User: The target is an anti-sigma factor antagonist from the Terrabacteria group, and the binder is an 88-residue miniprotein.
Target sequence: MAPISVTLARRDPPAAVVALVGEHDAYSSERLENELTVLLEEGLRIVVDLRDATFIDSTTLGVLLGARQRAEQAGLGFALVLPKDEYAQVHQILELTQLGRAFASFSSLDDGLRAARAGQAARRPSKAA
Starting binder sequence: MKKEVTVELEINGIKITVILDEDGNVIIKKQKGKKVKEYKFRIPKRYLKPDRTSYLLKQLGLLFLFLGKEYYDILLKALEELERKFRQ

This is the structural model for those sequences.
Amino acid sequence: MAPISVTLARRDPPAAVVALVGEHDAYSSERLENELTVLLEEGLRIVVDLRDATFIDSTTLGVLLGARQRAEQAGLGFALVLPKDEYAQVHQILELTQLGRAFASFSSLDDGLRAARAGQAARRPSKAA
Amino acid sequence: MKKEVTVELEINGIKITVILDEDGNVIIKKQKGKKVKEYKFRIPKRYLKPDRTSYLLKQLGLLFLFLGKEYYDILLKALEELERKFRQ
Repeated sequence: MAPISVTLARRDPPAAVVALVGEHDAYSSERLENELTVLLEEGLRIVVDLRDATFIDSTTLGVLLGARQRAEQAGLGFALVLPKDEYAQVHQILELTQLGRAFASFSSLDDGLRAARAGQAARRPSKAA
Repeated sequence: MKKEVTVELEINGIKITVILDEDGNVIIKKQKGKKVKEYKFRIPKRYLKPDRTSYLLKQLGLLFLFLGKEYYDILLKALEELERKFRQ
């Protein structure tokens, strides 16, 4: 069973959608890190689709942060797509840890892809309000 | 009765309460002055087993990310106390 799926979006610039489904922890985080590393080494912009993730732990968050940093350093994009339900565990954890501001995050795949292809790797800092 | 354990700590005027029950429900209350924020989620029950102590502490370690590394020892001690209470 593979709770991580990778879909290539081959438009220029190319991107990959990495979907996390279900519960993700230390058992899946090494595989996630390997997948993200390969995609970044291939020069792909990355969208991590968390809409169907029911649980992510601190190890998984660490992998996502590391990948975002690598994407930013390489001039590649990195975006999260989050569940619309703001009470989903993913939202609670990102709010509690204050890591939501480290990511460009969206509620739709199309917006995530647009941002990642534009090279966006972090939330835009132009928040005056 | 359902087992539930609590630990409280305060750092830089922020009071943090962590509550864990035997079903893996976690409630974290963060209070600064009159502002109170509450976070609720469930950790999978497999992490509550005694041989998962290291992982349980990692799972709860999300609290360390917003307080800063200089408070790591205090936070770790509080989480270890929570885990000890839970295992009793």
Every structure and binding effect discussed here is a computer prediction; none has been measured in a laboratory. The starting design is the first running best. Trial 1 changes one strand 4 residue and two on helix 1. True or false: the F41I/Q59M/L65H variant would outperform the running best in binding the target.

Expert: False; it is predicted to underperform by a wide margin. In the running best, the binder's F41 packs against the target's Q89 and I93, Q59 lies against D57, and L65 covers T97 and L99. For the variant, the model finds no docked arrangement it trusts, so there are no new contacts to compare. One possible reason is that H65 puts a more polar side chain where a greasy leucine had met L99. The three mutations came together, so none can be blamed alone, and the starting design stays the running best.

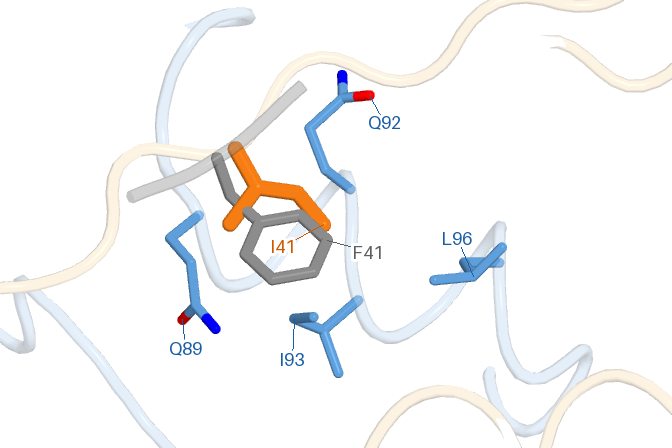
F41I in close-up, with the old side chain in gray, the new one in orange and the target's Q89, Q92, I93 and L96 in blue. Throughout, dashed lines are the polar contacts of just the one model drawn; the discussion ignores those that don't recur across predictions.

User: Trial 2 takes K2N in a loop and two neighbors on helix 1, L62G and L63F. Does K2N/L62G/L63F compromise binding relative to the running best?

Expert: No, it's a predicted improvement, and a plain one. The binder's L62 had packed on the target's S58, I93 and T97, while L63 reached only L96. Now G62 barely meets S58, and F63 covers D57, S58, I93 and T97. Nearby, F66 gains L61 and L99 but gives up L96 and Q98. L67 gains T97, and L65 loses L99. The likely reason is that one large aromatic ring at 63 more than replaces what the leucine at 62 supplied. Residue 2 has no steady target contact before or after. All three mutations carry forward in the new running best, though their separate shares are unknown.

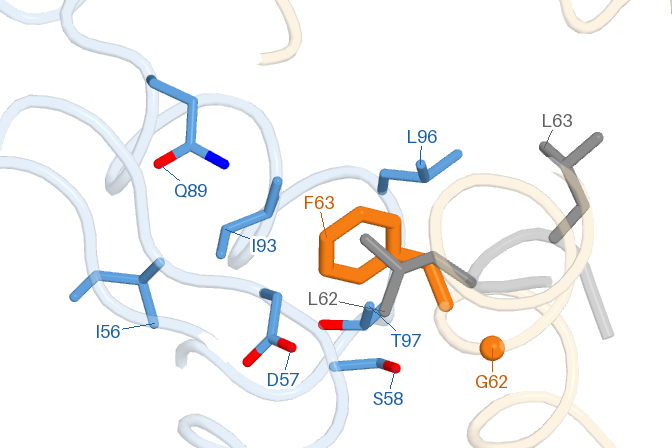
L62G and L63F, with the old binder laid onto the new pose, near the target's I56, D57, S58, Q89, I93, L96 and T97.

User: Trial 3 moves to strand 4. Relative to the running best, would Y39K/K40T be expected to raise or lower binding to the target?

Expert: Lower it, most likely, and by a lot. The binder's Y39 packs on the target's E95 and L96, and K40 hydrogen-bonds to Q92 through its backbone. The variant gives no dependable pose, so the fate of those contacts is unknown. Lysine's positive charge could suit E95, but it lacks the aromatic ring that tyrosine lays against L96, which may be part of the cost. The pair isn't separated, and the running best stands.

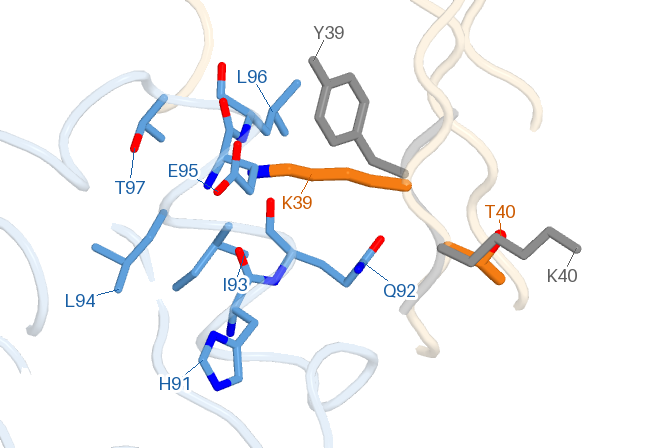
Y39K and K40T, with the variant laid onto the earlier design's pose, near the target's H91, Q92, I93, L94, E95, L96 and T97.

User: Trial 4 stays on that strand with three mutations. What does E38W/Y39W/F41P do to the strength of the complex?

Expert: It weakens it severely, according to the predictions. In the running best, the binder's E38 only grazes the target's Q92, Y39 packs on E95 and L96, and F41 packs on Q89. No trustworthy placement emerges for the variant. Proline is a plausible culprit, since it fits poorly in most strands and P41 also gives up an aromatic ring. That remains a guess, because two tryptophans arrived with it. Nothing carries forward.

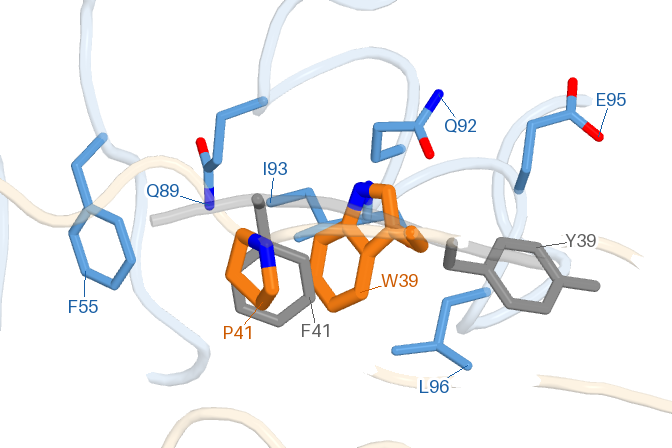
Y39W and F41P, with the variant laid onto the earlier design's pose, near the target's F55, Q89, Q92, I93, E95 and L96.

User: Trial 5 spreads out: K40S on strand 4, R46W and Y47E in the loop after it, and G62E on helix 1. True or false: the K40S/R46W/Y47E/G62E variant would outperform the running best in binding the target.

Expert: False; the prediction is a large loss. The binder's R46 forms salt bridges with the target's E23 and D25, and Y47 packs on D25 and hydrogen-bonds to it. K40 offers its backbone to Q92, and G62 scarcely touches S58. The variant can't be docked with confidence. Charge offers a reasonable explanation: W46 removes the positive partner of two acids, and E47 adds a negative group beside them. The other two mutations may matter as well, and the running best is unchanged.

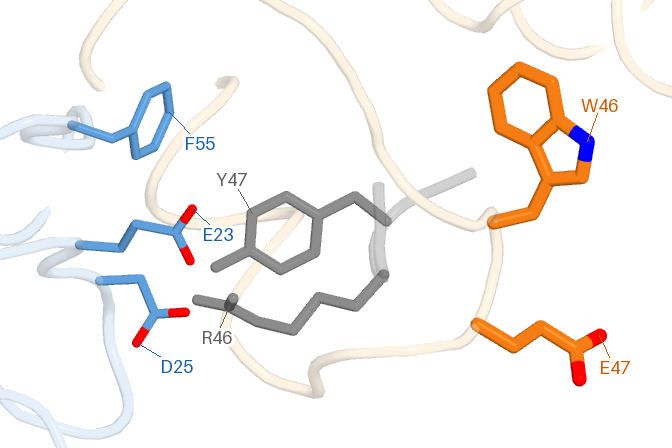
R46W and Y47E, with the variant laid onto the earlier design's pose, near the target's E23, D25 and F55.

User: Trial 6 has I28Y on strand 3, R42F on strand 4, and F66Y and L67I on helix 1. Does I28Y/R42F/F66Y/L67I compromise binding relative to the running best?

Expert: Yes, it is predicted to compromise it badly. The binder's F66 sits among the target's S58, L61, G62, T97 and L99. L67 packs on T97 and Q98, I28 packs on L96, and R42 hardly reaches F55. With the variant, the modelled interface is too uncertain to read. Y66 would bring a hydroxyl into a largely hydrophobic spot, which may be unfavorable, but the trial doesn't isolate it. The running best stays.

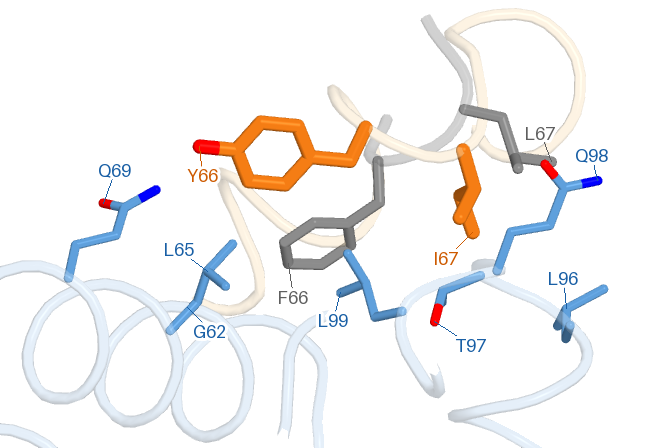
F66Y and L67I, with the variant laid onto the earlier design's pose, near the target's G62, L65, Q69, L96, T97, Q98 and L99.

User: Trial 7 pairs two strand 4 mutations with two on helix 1. Relative to the running best, would Y39I/R42E/F64D/F66W be expected to raise or lower binding to the target?

Expert: Lower it, most likely, and strongly. The binder's F64 packs on the target's L96, which Y39 also touches along with E95. F66 fills the area around S58, L61, G62, T97 and L99, and R42 makes only slight contact with F55. The model has no firm pose for the variant. D64 would set a charge where a phenylalanine had faced a leucine, a probable penalty. Whether W66 is too bulky can't be told from this mixture. The running best is kept.

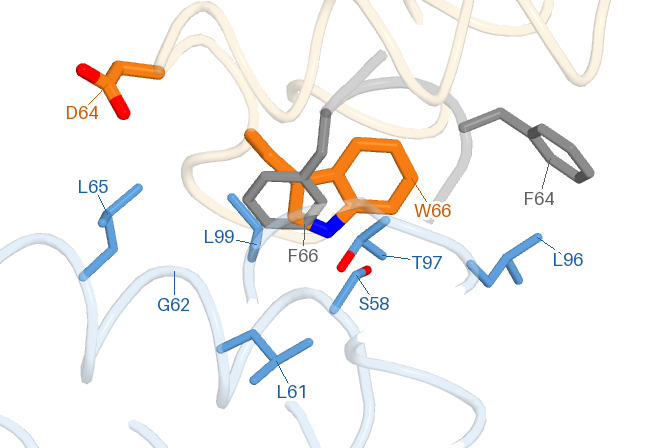
F64D and F66W near the target's S58, L61, G62, L65, L96, T97 and L99.

User: Trial 8 combines K40Q on strand 4 with K58F and Q59M on helix 1. What does K40Q/K58F/Q59M do to the strength of the complex?

Expert: It weakens it greatly, by prediction, even though this variant does dock with confidence. Residue 40 keeps its backbone hydrogen bond to the target's Q92. K58 had barely met S58, whereas F58 packs on A26 and T59. M59 still packs on F55 and D57, as Q59 did, but loses the hydrogen bond to D57, which fits a side chain that is less polar. F63 even gains L61. One lost hydrogen bond doesn't account for so large a drop, so the contacts leave this result mostly unexplained. The running best remains.

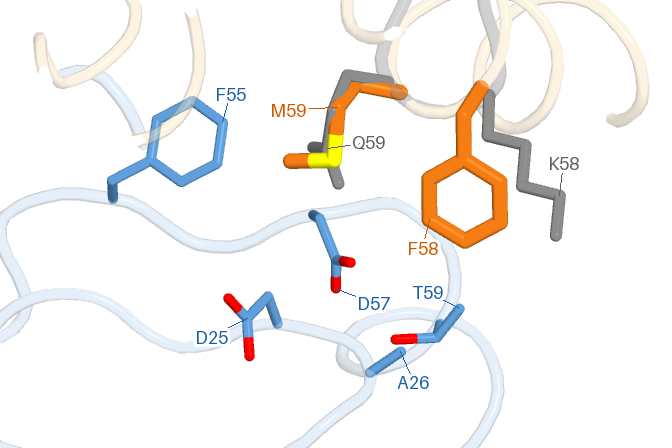
K58F and Q59M near the target's D25, A26, F55, D57 and T59.

User: Trial 9 has I43V and P44A in the loop after strand 4, plus L67F on helix 1. True or false: the I43V/P44A/L67F variant would outperform the running best in binding the target.

Expert: False; it is expected to fall far short. The binder's I43 packs on the target's F55, P44 packs on E23 and F55, and L67 lies against T97 and Q98. The variant has no reliable pose. V43 and A44 are both smaller, so they may cover F55 less well, while F67 is larger than the leucine it replaces. Which of these matters is unresolved, and none is carried forward.

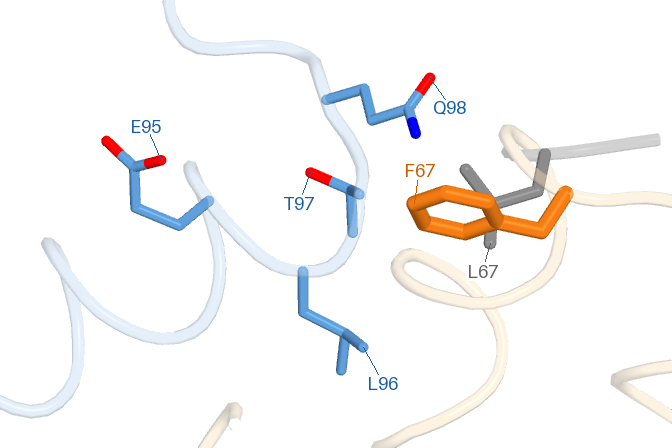
L67F, with the variant laid onto the earlier design's pose, near the target's E95, L96, T97 and Q98.

User: Trial 10 tests E38L on strand 4, P44R in the loop, and K58Y and F66Y on helix 1. Does E38L/P44R/K58Y/F66Y compromise binding relative to the running best?

Expert: Yes, with a large predicted loss. The binder's P44 packs on the target's E23 and F55, and F66 on S58, L61, G62, T97 and L99. E38 and K58 make only marginal contact, with Q92 and S58. Again the docking is unresolved. R44 could in principle attract E23, yet the set as a whole fails to benefit. The added polarity of Y66 beside leucines may contribute, but the other mutations obscure its effect. The running best holds.

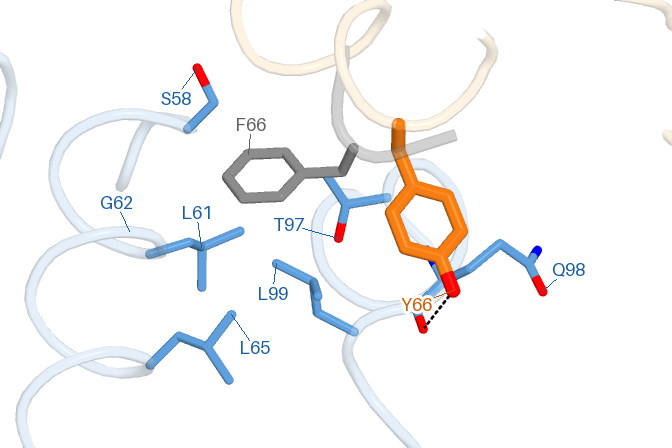
F66Y near the target's S58, L61, G62, L65, T97, Q98 and L99.

User: Trial 11 has I28M on strand 3 with F64G and F66Y on helix 1. Relative to the running best, would I28M/F64G/F66Y be expected to raise or lower binding to the target?

Expert: Lower it, most likely, and heavily. The binder's I28 and F64 both pack on the target's L96, while F66 covers S58, L61, G62, T97 and L99. The model can't say with any assurance where the variant sits. G64 has no side chain to offer L96, so lost hydrophobic cover is a fair inference. The mutations aren't tested apart, and the running best doesn't change.

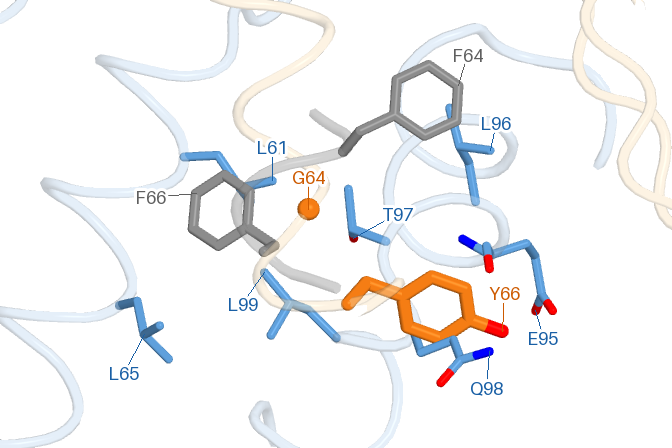
F64G and F66Y, with the variant laid onto the earlier design's pose, near the target's L61, L65, E95, L96, T97, Q98 and L99.

User: Trial 12 makes Y39F and K40R on strand 4 and P44E in the loop. What does Y39F/K40R/P44E do to the strength of the complex?

Expert: It weakens it markedly in the predictions. The binder's Y39 packs on the target's E95 and L96, K40 uses its backbone to bond Q92, and P44 packs on E23 and F55. No convincing pose is found for the variant. F39 and R40 are mild replacements, whereas E44 would place a negative charge near the target's own E23, so repulsion is a plausible cause. It isn't isolated, and the running best stays put.

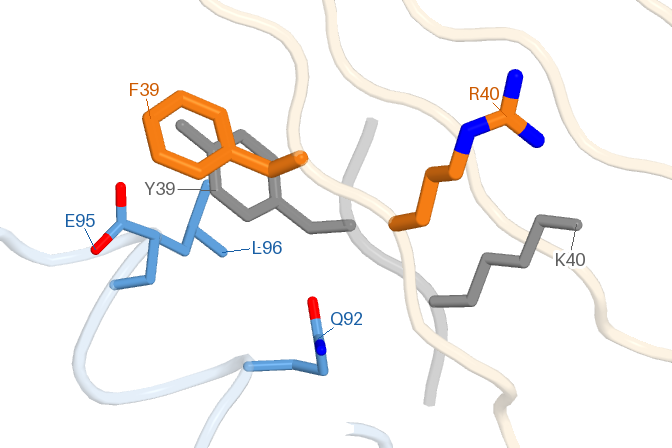
Y39F and K40R near the target's Q92, E95 and L96.

User: Trial 13 changes F41W on strand 4 and I43M in the loop just beyond it. True or false: the F41W/I43M variant would outperform the running best in binding the target.

Expert: True; it is predicted to outperform it plainly. The binder's F41 had packed only on the target's Q89. W41 reaches F55, Q89, I93 and L96, as might be expected of a larger aromatic side chain. M43 keeps I43's packing on F55, and F63 gains L61. Y47 loses its hydrogen bond to D25, evidently an affordable loss. The contacts favor W41 as the main contributor, but the pair wasn't split. Both mutations join the running best.

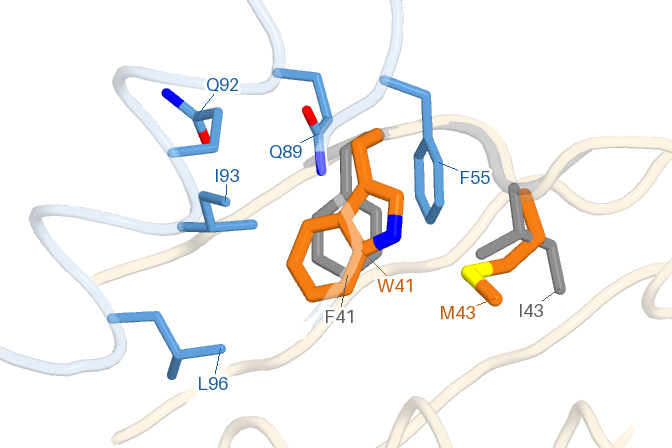
F41W and I43M near the target's F55, Q89, Q92, I93 and L96.

User: Trial 14 has Y39N on strand 4 and Y55M, F63H and F66L on helix 1. Does Y39N/Y55M/F63H/F66L compromise binding relative to the running best?

Expert: Yes, a plain loss is predicted, with a confident pose to examine. N39 hydrogen-bonds to the target's Q92 and E95 and still packs on L96, though Y39's packing on E95 is gone. Y55 had bonded to Y27, but M55 only skims D25. H63 gains L96 and gives up D57 and L61. L66 holds T97 and adds Q98, but loses S58, L61, G62, L65 and L99. Elsewhere, Y47 regains D25, while Q59 loses its bond to S58's backbone and L67 its packing on T97 and Q98. Reduced aromatic cover from helix 1 probably outweighs the new polar bonds. The running best is retained.

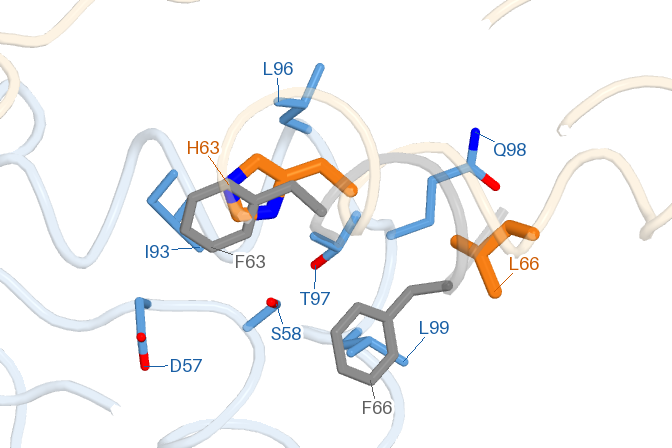
F63H and F66L near the target's D57, S58, I93, L96, T97, Q98 and L99.

User: Trial 15 tests E38K on strand 4, Y47K in the loop, and F63L and F66N on helix 1. Relative to the running best, would E38K/Y47K/F63L/F66N be expected to raise or lower binding to the target?

Expert: Lower it, most likely, and by a large amount. The binder's F63 packs on the target's D57, S58, L61, I93 and T97, and F66 on S58, L61, G62, L65, T97 and L99. Y47 packs on F55, and E38 hardly touches Q92. The variant's pose is too doubtful to interpret. Removing both rings, one of them for polar N66, likely strips away hydrophobic cover. The two lysines prevent a firm assignment, and the running best is unaltered.

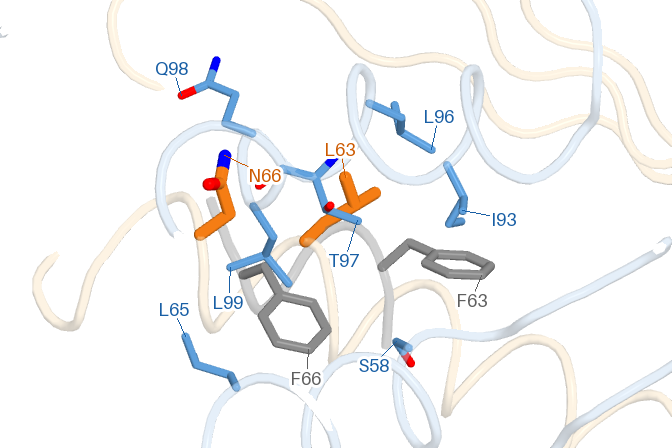
F63L and F66N near the target's S58, L65, I93, L96, T97, Q98 and L99.

User: Trial 16 takes R52N in a loop, Q59S on helix 1, and L75A and K85Q on helix 2. What does R52N/Q59S/L75A/K85Q do to the strength of the complex?

Expert: It strengthens it, by a plain margin in the predictions. Yet the binder's Q59 had packed on the target's D57 and hydrogen-bonded to S58, while the shorter S59 barely meets S58. Residues 52, 75 and 85 have no steady target contact before or after. The contacts therefore don't explain the gain, and no single mutation can be credited. All four carry forward in the new running best.

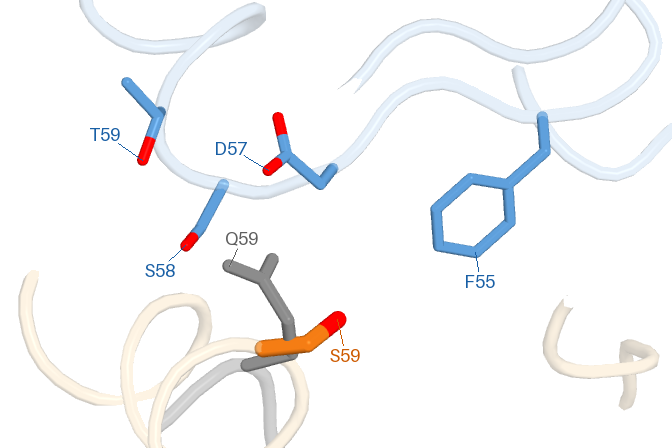
Q59S near the target's F55, D57, S58 and T59.

User: Trial 17 has W41Y on strand 4, M43I in the loop, and G62F and F63N on helix 1. True or false: the W41Y/M43I/G62F/F63N variant would outperform the running best in binding the target.

Expert: False; it is predicted to do far worse, despite a confident pose. Y41 packs on the same target residues as W41: F55, Q89, I93 and L96. I43 still meets F55, and Y47 regains a hydrogen bond to D25. On the helix, F62 takes up D57, S58, L61, I93, T97 and L99, but N63 makes only faint contact with I93, L96 and T97, and F66 loses S58, L61 and G62. Moving the ring from 63 to 62 seems to come at F66's expense, though the contacts alone don't settle the size of the loss. The running best is not replaced.

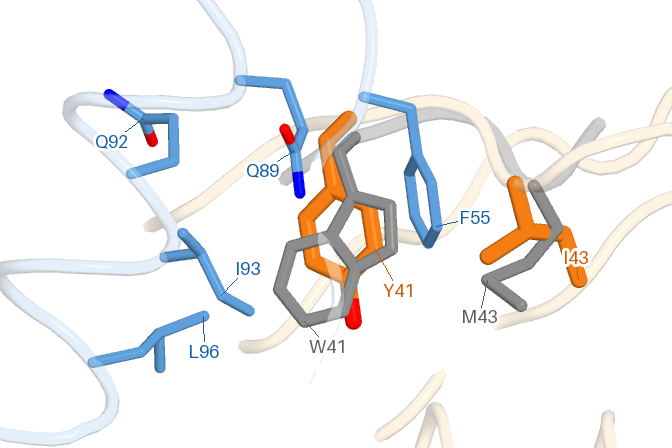
W41Y and M43I near the target's F55, Q89, Q92, I93 and L96.

User: Which design finishes as the overall best?

Expert: The one from trial 16. It carries K2N, F41W, I43M, R52N, Q59S, L62G, L63F, L75A and K85Q, and is predicted to bind far more strongly than the starting design.
Final binder sequence: MNKEVTVELEINGIKITVILDEDGNVIIKKQKGKKVKEYKWRMPKRYLKPDNTSYLLKSLGGFFLFLGKEYYDIALKALEELERQFRQ

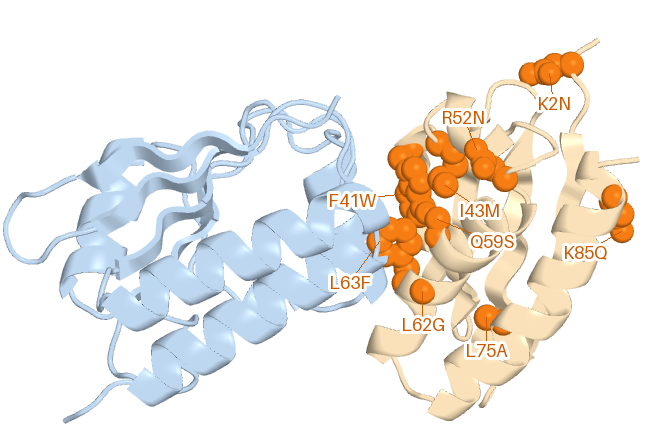
The whole final complex, with the target in pale blue, the binder in pale orange and the side chains that differ from the start as orange spheres.

User: What does this target want from a binder?

Expert: Above all, the predictions favor aromatic cover over the hydrophobic patch around the target's L61, L65, I93, L96, T97 and L99. On helix 1, that means phenylalanine at 63 and 66, with small G62 between strand and helix contacts left undisturbed. Leucine, histidine and asparagine at 63 all appear in losing sets, as do tyrosine, tryptophan, leucine and asparagine at 66. On strand 4, tryptophan at 41 has the best support; isoleucine and proline there come with losses, and tyrosine does too, even with the same contacts.

Around this core, the favored choices are I28, Y39 and F64 against L96, L67 against T97 and Q98, and M43 and P44 against F55. Residue 40 serves through its backbone, and keeping that bond didn't rescue K40Q's set.

At the acidic edge, R46 pairs with the target's E23 and D25, so a positive side chain makes sense there. Extra negative charge nearby, as in Y47E or P44E, looks unwise. Positive charge is no cure-all, though, since P44R and Y47K also sit in losing sets.

It seems best to avoid polar or charged side chains in the greasy patch and proline within strand 4. Nearly all these mutations were tested in groups, so each position's lesson is a lead to test singly, and the gain from trial 16 still lacks an explanation in the contacts.